# Mutations in a minibinder against Limosilactobacillus glycerol dehydrogenase

Target, glycerol dehydrogenase from Limosilactobacillus: MAAHTFYNAYVKVIGPQRFTHGEIVALGNLFQVTLENDTALINEIRAYYHRVGLPLSLADLGVTQAEQLNSLAEYMAKPDNVRMQSIFPNITATTIRKTLAKLI

Starting binder: DDDDEDDAIDIREAIEIAIEIVEDAKEKESEKRVIELLRIFLEVLQVIVDDSDNERAREFLRRIRKNADKSGNIEDILEALKQAAEELS

Structure prediction before any mutation:
């Protein structure tokens, strides 16, 4: 899944802050489903996260500024990111940034 | 101070909530949709248990996910999750 690509970008660009590996990866799972644009699945995952206490948004992980989104998207779109490119061939930083913006 | 472990998610409860949501989805979604949801919840559950010191729970989730990749049978996966929740209670 692309969740670990999100985790790596978050740790590198933002830093782990006070959040666990699992909390960051969990938002990465939500990012992947949001990128696939499956509203029913997004809603079910958000309901689950709410009940178990996982973060629901980038703001919950302390990401609130457009420059942070830009930096995350550029990191995740790197051509040598084999995992991201195998799941989403030809993914661009623009597409990733738009998806991250939906998670604010 | 009793909330110092608030970052620690209750693994048994997380499993039971996932079962509840998937069983509700079975009543109104296609089998393909339910399988997609279940596979995502299995990944999330694995992440939760990997954050914990509970090696038994981690092994339970690894085996369930491996079998889910082979079979894809929703009822078998749900039964395995129910048994895991019982073993962790």
């Amino acid at each position: 899944m692309a969740a670990h690509t999100f985790y790596n970008a978050y740790v590198k660009v933002i830093g782990p802050q006070r959040f666990t590996h699992g909390e960051i990866v969990a938002l990465g799972n939500l990012f992947q489903v949001t990128l696939e644009n499956d509203t029913a699945l997004i809603n079910e995952i958000r309901a689950y996260y709410h009940r178990v206490g996982l973060p629901l948004s980038l703001a919950d992980l302390g990401v609130t500024q457009a420059e942070q989104l830009n930096s995350l998207a550029e990191y995740m779109a790197k051509p040598d990111n084999v995992r991201m490119q195998s799941i989403f061939p030809n993914i661009t930083a623009t597409t990733i940034r738009k998806t991250l913006a939906k998670l604010i | 101070d009793d909330d110092d472990e608030d970052d620690a998610i209750d693994i048994r409860e997380a499993i039971e909530i996932a079962i509840e949501i998937v069983e509700d989805a079975k009543e109104k979604e296609s089998e393909k949709r339910v399988i997609e949801l279940l596979r995502i919840f299995l990944e999330v559950l694995q992440v939760i248990v990997d954050d914990s010191d509970n090696e038994r729970a981690r092994e339970f989730l690894r085996r369930i996910r491996k079998n889910a990749d082979k079979s894809g049978n929703i009822e078998d996966i749900l039964e395995a999750l129910k048994q895991a929740a019982e073993e962790l209670s």

All structures and effects described here came from computational prediction, and real binding may differ.

1. With A14->E in the binder, affinity for the target was predicted to fall sharply. A14, in helix 1, had lain against target V52 and made a backbone hydrogen bond to target Y48. The mutant could not be placed reliably on the target, perhaps because a long, charged side chain did not fit this close, nonpolar approach. The starting design remained the parent.

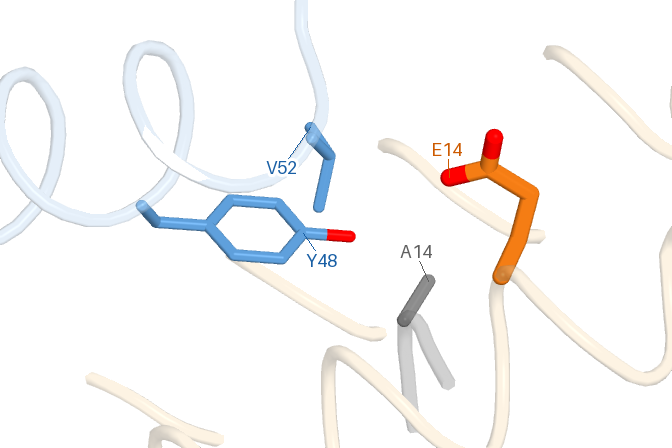
A14->E beside target Y48 and V52, with the old side chain gray, the new one orange and target residues blue. Dashes in these pictures mark polar contacts in a single prediction; the text follows the consensus of the predictions, so the two can differ.

2. The A18->G mutant was expected to bind less tightly than the parent and was dropped. A18, a turn further along helix 1, had rested on target Y48, which glycine only grazed. Binder F41 also lost contact with target I45. The alanine methyl probably filled a small space against the ring, and glycine may also have loosened the helix.

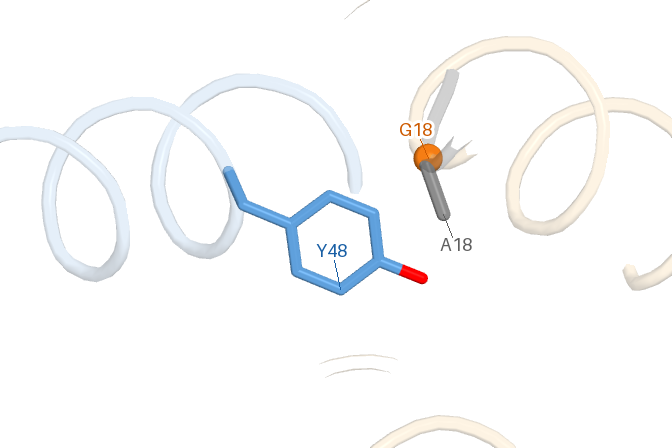
A18->G with target Y48.

3. Relative to the parent, I17->M/A18->N seemed to disfavor complex formation strongly in the model and was discarded. Both binder residues had touched target Y48, and I17 also target R51, but the mutant had no dependable binding mode. A larger, polar asparagine may have been hard to bury against the ring, although the methionine could also have contributed.

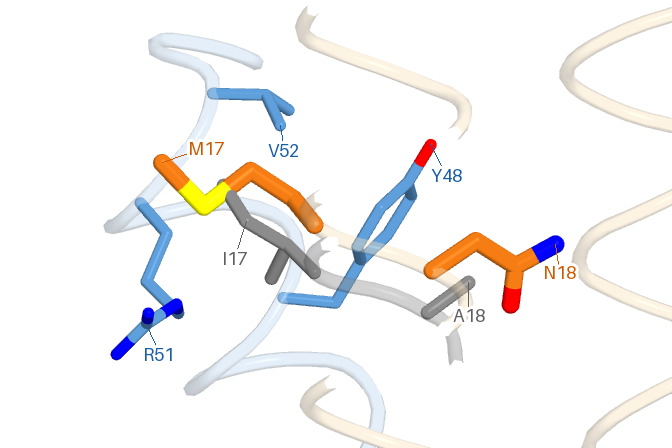
I17->M/A18->N with target Y48, R51 and V52.

4. With I21->S/L37->I, predicted affinity held about steady, and the parent was kept. In helix 1, I21 had leaned on target Y48, whereas serine only brushed Y48 and R51. In helix 2, L37 had met target L41 and E44, and isoleucine retained only E44. These lost contacts had little apparent cost, at least in combination.

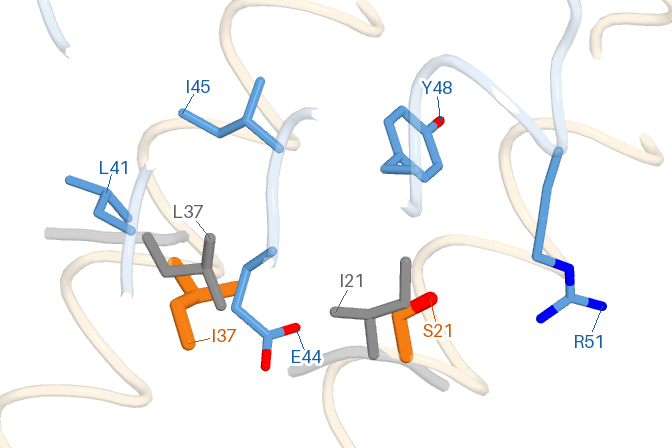
I21->S/L37->I with target L41, E44, I45, Y48 and R51.

5. The E43->W/I48->T mutant was predicted to bind less tightly and was set aside. In helix 2, tryptophan exchanged the glutamate's contact with target M1 for target H4, V25 and N29. Threonine skimmed target G22, where I48 had skimmed target Y48 and L54. Binder E36, V47 and D51 gained contacts, but binder V44 left target Y48. The bulky ring may have shifted the helix, though neither mutation was tested alone.

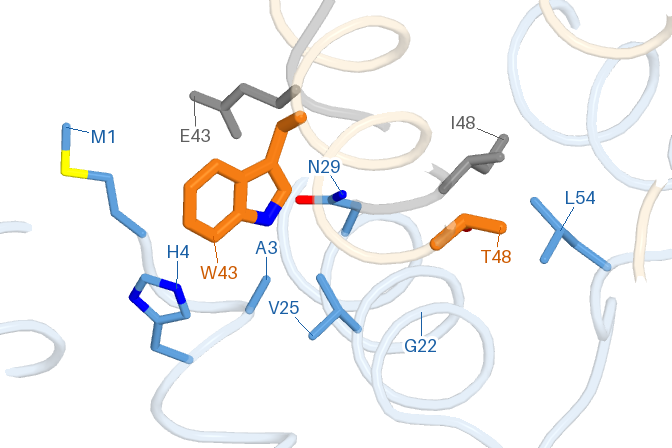
E43->W/I48->T with target M1, A3, H4, G22, V25, N29 and L54.

6. In the model, I9->D/A18->L weighed heavily against complex formation, so the parent stood. I9, in the loop before helix 1, had contacted target L54, and no reliable arrangement of the mutant complex emerged. Aspartate would be a poor partner for that leucine, and L18 may have crowded target Y48. Either could have been responsible.

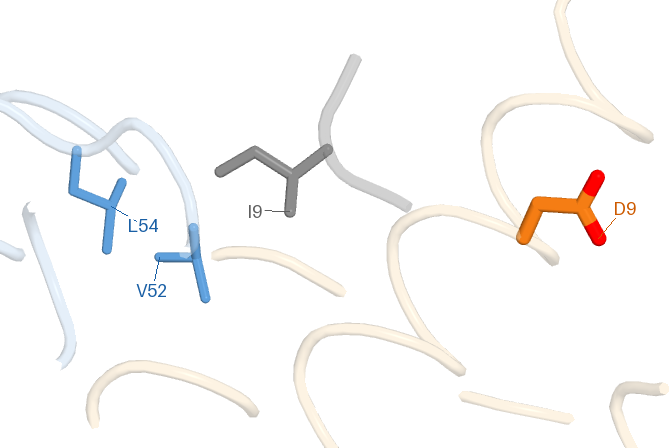
I9->D with target V52 and L54, the mutant overlaid on the parent's pose.

7. When the binder carried D51->N, its computed affinity fell, and the mutation was not kept. D51, in helix 2, had hydrogen-bonded to target T20 and to the backbone of target G22. Asparagine made only glancing contact with both, and binder I40 lost target L41. A carboxylate often binds well to exposed backbone NH groups at the start of a helix, and the neutral amide probably served less well here.

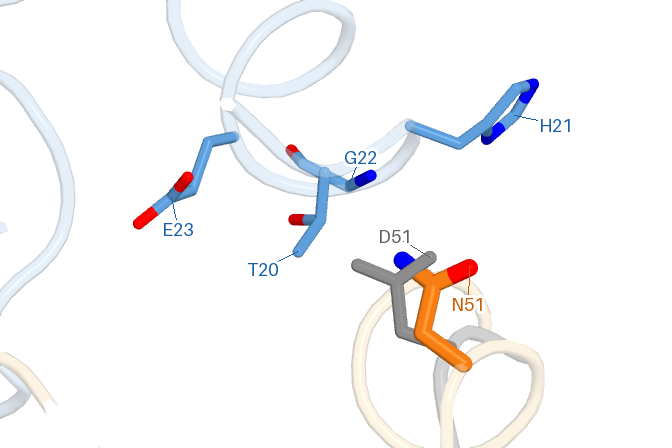
D51->N with target T20, H21, G22 and E23.

8. The E36->R mutant was expected to bind more tightly than the parent. The binder's glutamate, in helix 2, had sat near the like charge of target D38. Arginine instead formed a salt bridge with the target's own E36 and lay along target L41. Binder K28 gained a salt bridge to target E44, I21 reached that same glutamate, and binder R33 met target A40. Replacing repulsion with attraction at this acidic patch likely explained the gain. This mutant became the parent.

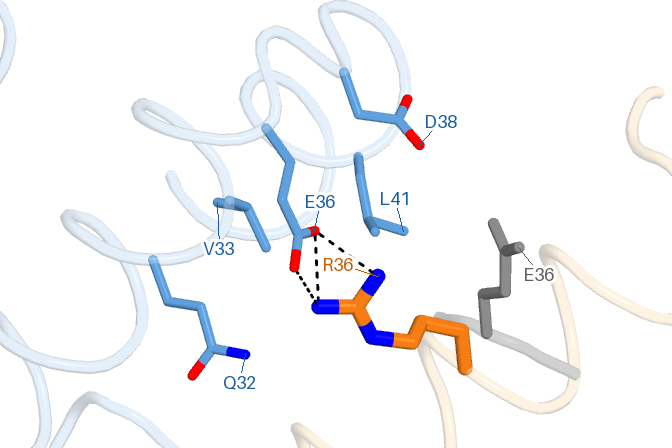
Binder E36->R with target Q32, V33, E36, D38 and L41.

9. Relative to the new parent, D10->R was predicted to disfavor complex formation and was rejected. Neither residue at this loop position made lasting contact with the target, so direct contacts did not explain the result. The effect may have been indirect, since binder I9, A14 and R33 parted from target L54, V52 and A40, respectively.

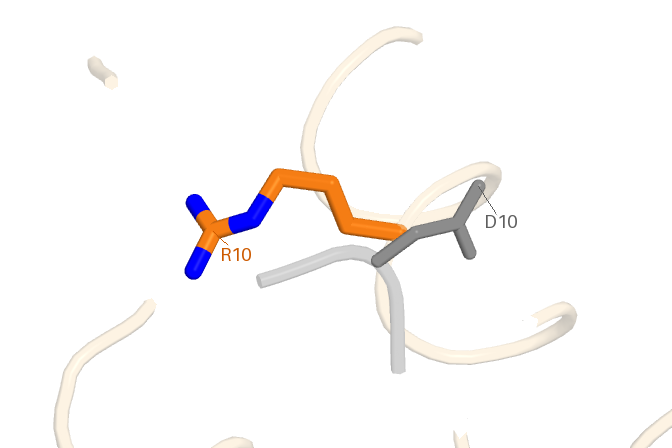
D10->R, with no target residue near enough to be drawn.

10. With I17->D/F41->V, modelled affinity was essentially unchanged, and the parent stayed. Aspartate preserved the isoleucine's contacts with target Y48, R51 and V52 and added a salt bridge to R51. In helix 2, valine kept the phenylalanine's contact with target Y48 but lost target I45. Binder I21 moved from target E44 to A47 and R51, and binder A14 lost target V52. The new charge pair may have offset the reduced packing.

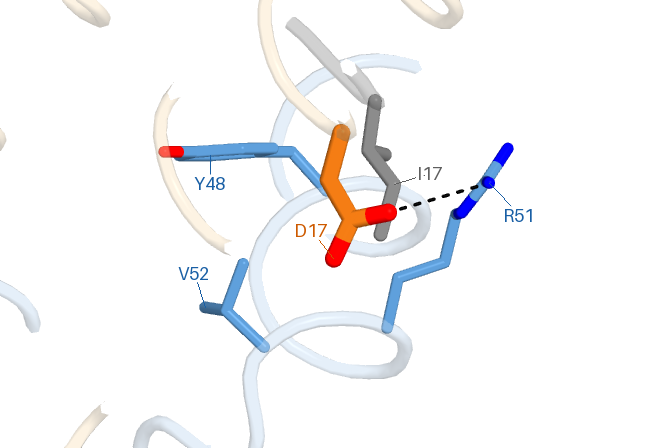
I17->D with target Y48, R51 and V52.

11. The I9->W/E20->Q mutant was computed to bind less tightly and went no further. Tryptophan spread beyond target L54 to V52 and G53, while glutamine, in helix 1, reduced a salt bridge with target R51 to a hydrogen bond. Binder V44 gained target A26, but binder A14 lost target V52 and binder D51 lost its hydrogen bond to target T20. The larger ring's extra contacts may have come at the expense of established ones.

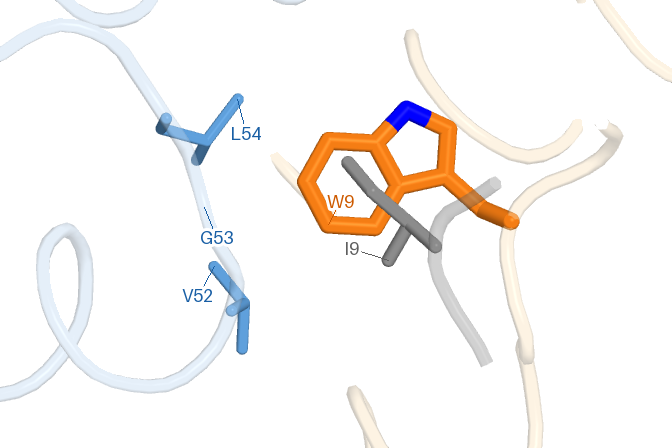
I9->W with target V52, G53 and L54.

12. Relative to the parent, E29->Y/V47->A seemed to favor complex formation strongly in the model. E29, in the loop between helices 1 and 2, had lain close to the like charge of target E44. Tyrosine hydrogen-bonded to E44 and settled against it and target A40. In helix 2, V47 had touched target G22, whereas alanine met target V25. Binder V44 gained target A26, and binder D51 added packing and a backbone hydrogen bond with target H21, although binder I21 left target E44. Relief of repulsion and a closer approach of helix 2 were both plausible causes, but were not separated. Both mutations passed into the new parent.

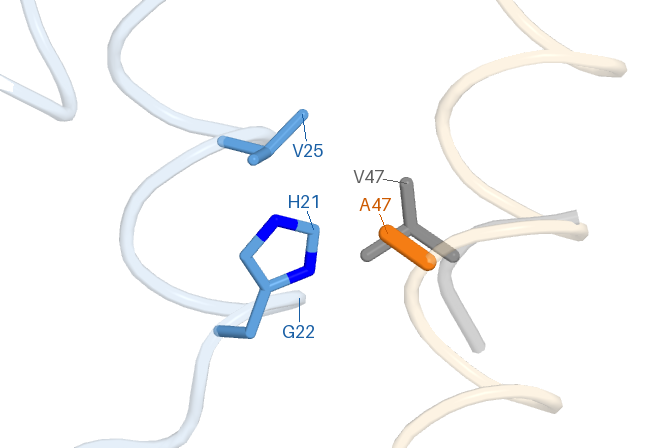
V47->A with target H21, G22 and V25.

13. With E20->Q alone, predicted affinity held about steady, and the parent was retained. The salt bridge to target R51 again became a hydrogen bond, and binder D51 lost its bond to the target H21 backbone. A charge at position 20 thus appeared dispensable. This cast suspicion on the tryptophan in mutant 11, although that mutant had a different parent.

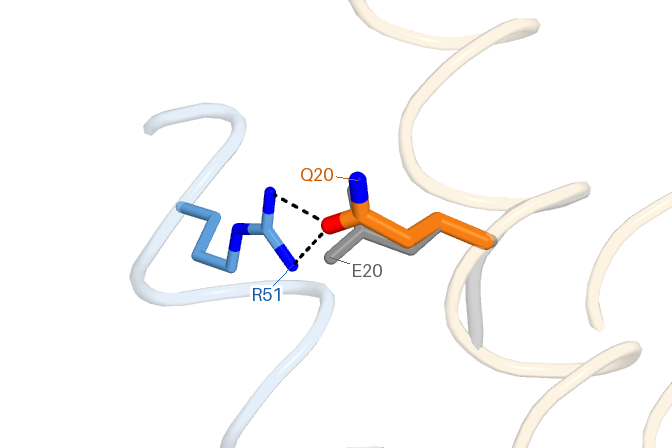
E20->Q with target R51.

14. The R33->N/F41->Y mutant was expected to bind less tightly and was abandoned. R33, in helix 2, had formed a salt bridge with target D38 and lain against target A40 and L41, but asparagine scarcely reached D38 and L41. Tyrosine kept the contacts with target I45 and Y48 and added a hydrogen bond to the target E44 backbone, while binder I48 gained target L54. Losing the arginine was the likelier cause, though burying a hydroxyl could also have carried a cost.

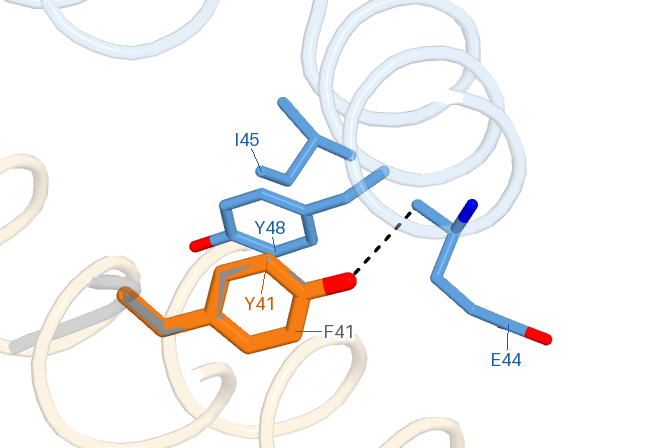
F41->Y with target E44, I45 and Y48.

15. In the model, E20->D left complex formation about as favorable as before and was not adopted. The shorter aspartate still formed the salt bridge with target R51, whose long, flexible side chain could presumably accommodate either acid.

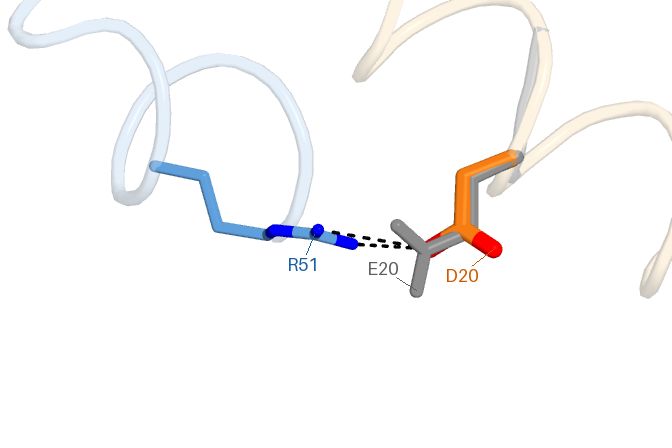
E20->D with target R51.

16. When the binder carried R36->K/A47->R, its predicted affinity fell, and the parent was kept. Lysine preserved the salt bridge to target E36 and the contact with target L41. Arginine at 47 met target H21 and G22 in place of V25, and binder D51 lost both its packing and its hydrogen bond with H21. Binder I21 regained target E44. Crowding near D51 was a plausible cause, but the lysine could not be excluded.

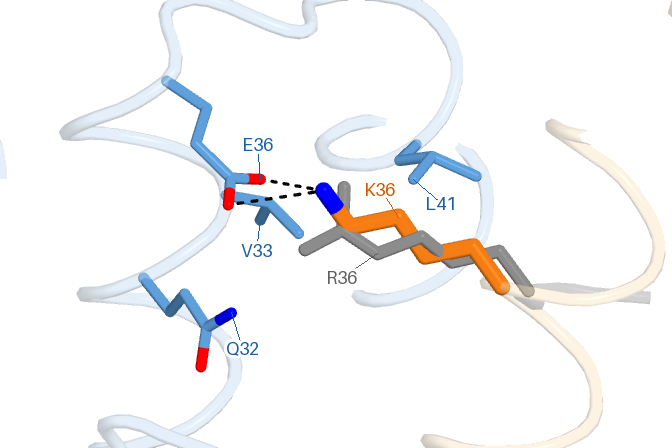
R36->K with target Q32, V33, E36 and L41.

The best design was mutant 12, which carried E29->Y/E36->R/V47->A. It was confidently placed on the target and predicted to bind far better than the starting design.

Final binder: DDDDEDDAIDIREAIEIAIEIVEDAKEKYSEKRVIRLLRIFLEVLQAIVDDSDNERAREFLRRIRKNADKSGNIEDILEALKQAAEELS

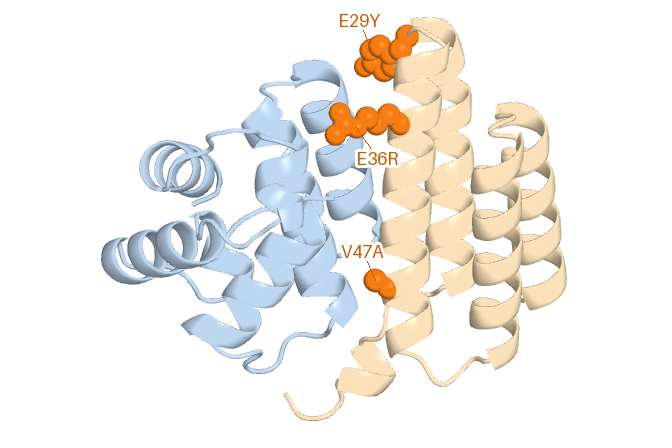
The final complex, with the target pale blue, the binder pale orange and side chains that differ from the start as orange spheres.

The predictions favored a binder that fitted closely around target Y48, with small alanines at binder positions 14 and 18. Glutamate at 14 and glycine at 18 were each unfavorable, as were both pairs that enlarged 18. Nonpolar binder residues I9, I17, I21, L37, I40, F41 and V44 supplied the surrounding packing, although 17, 21, 37 and 41 tolerated some paired substitutions. Position 20, facing target R51, accepted either acid or glutamine.

Opposite the acidic target residues E36, D38 and E44, the predictions favored removing negative charge from the binder. Arginine at 36 had the clearest support, while K28, Y29 and R33 completed this part of the interface. At the start of the target helix, near T20, H21 and G22, they favored aspartate at binder position 51, with a small residue at 47 as its likely best neighbor. Asparagine at 51 and arginine at 10 were disfavored and, on the weaker evidence of paired mutations, so were bulky side chains at 9, 43 and 47.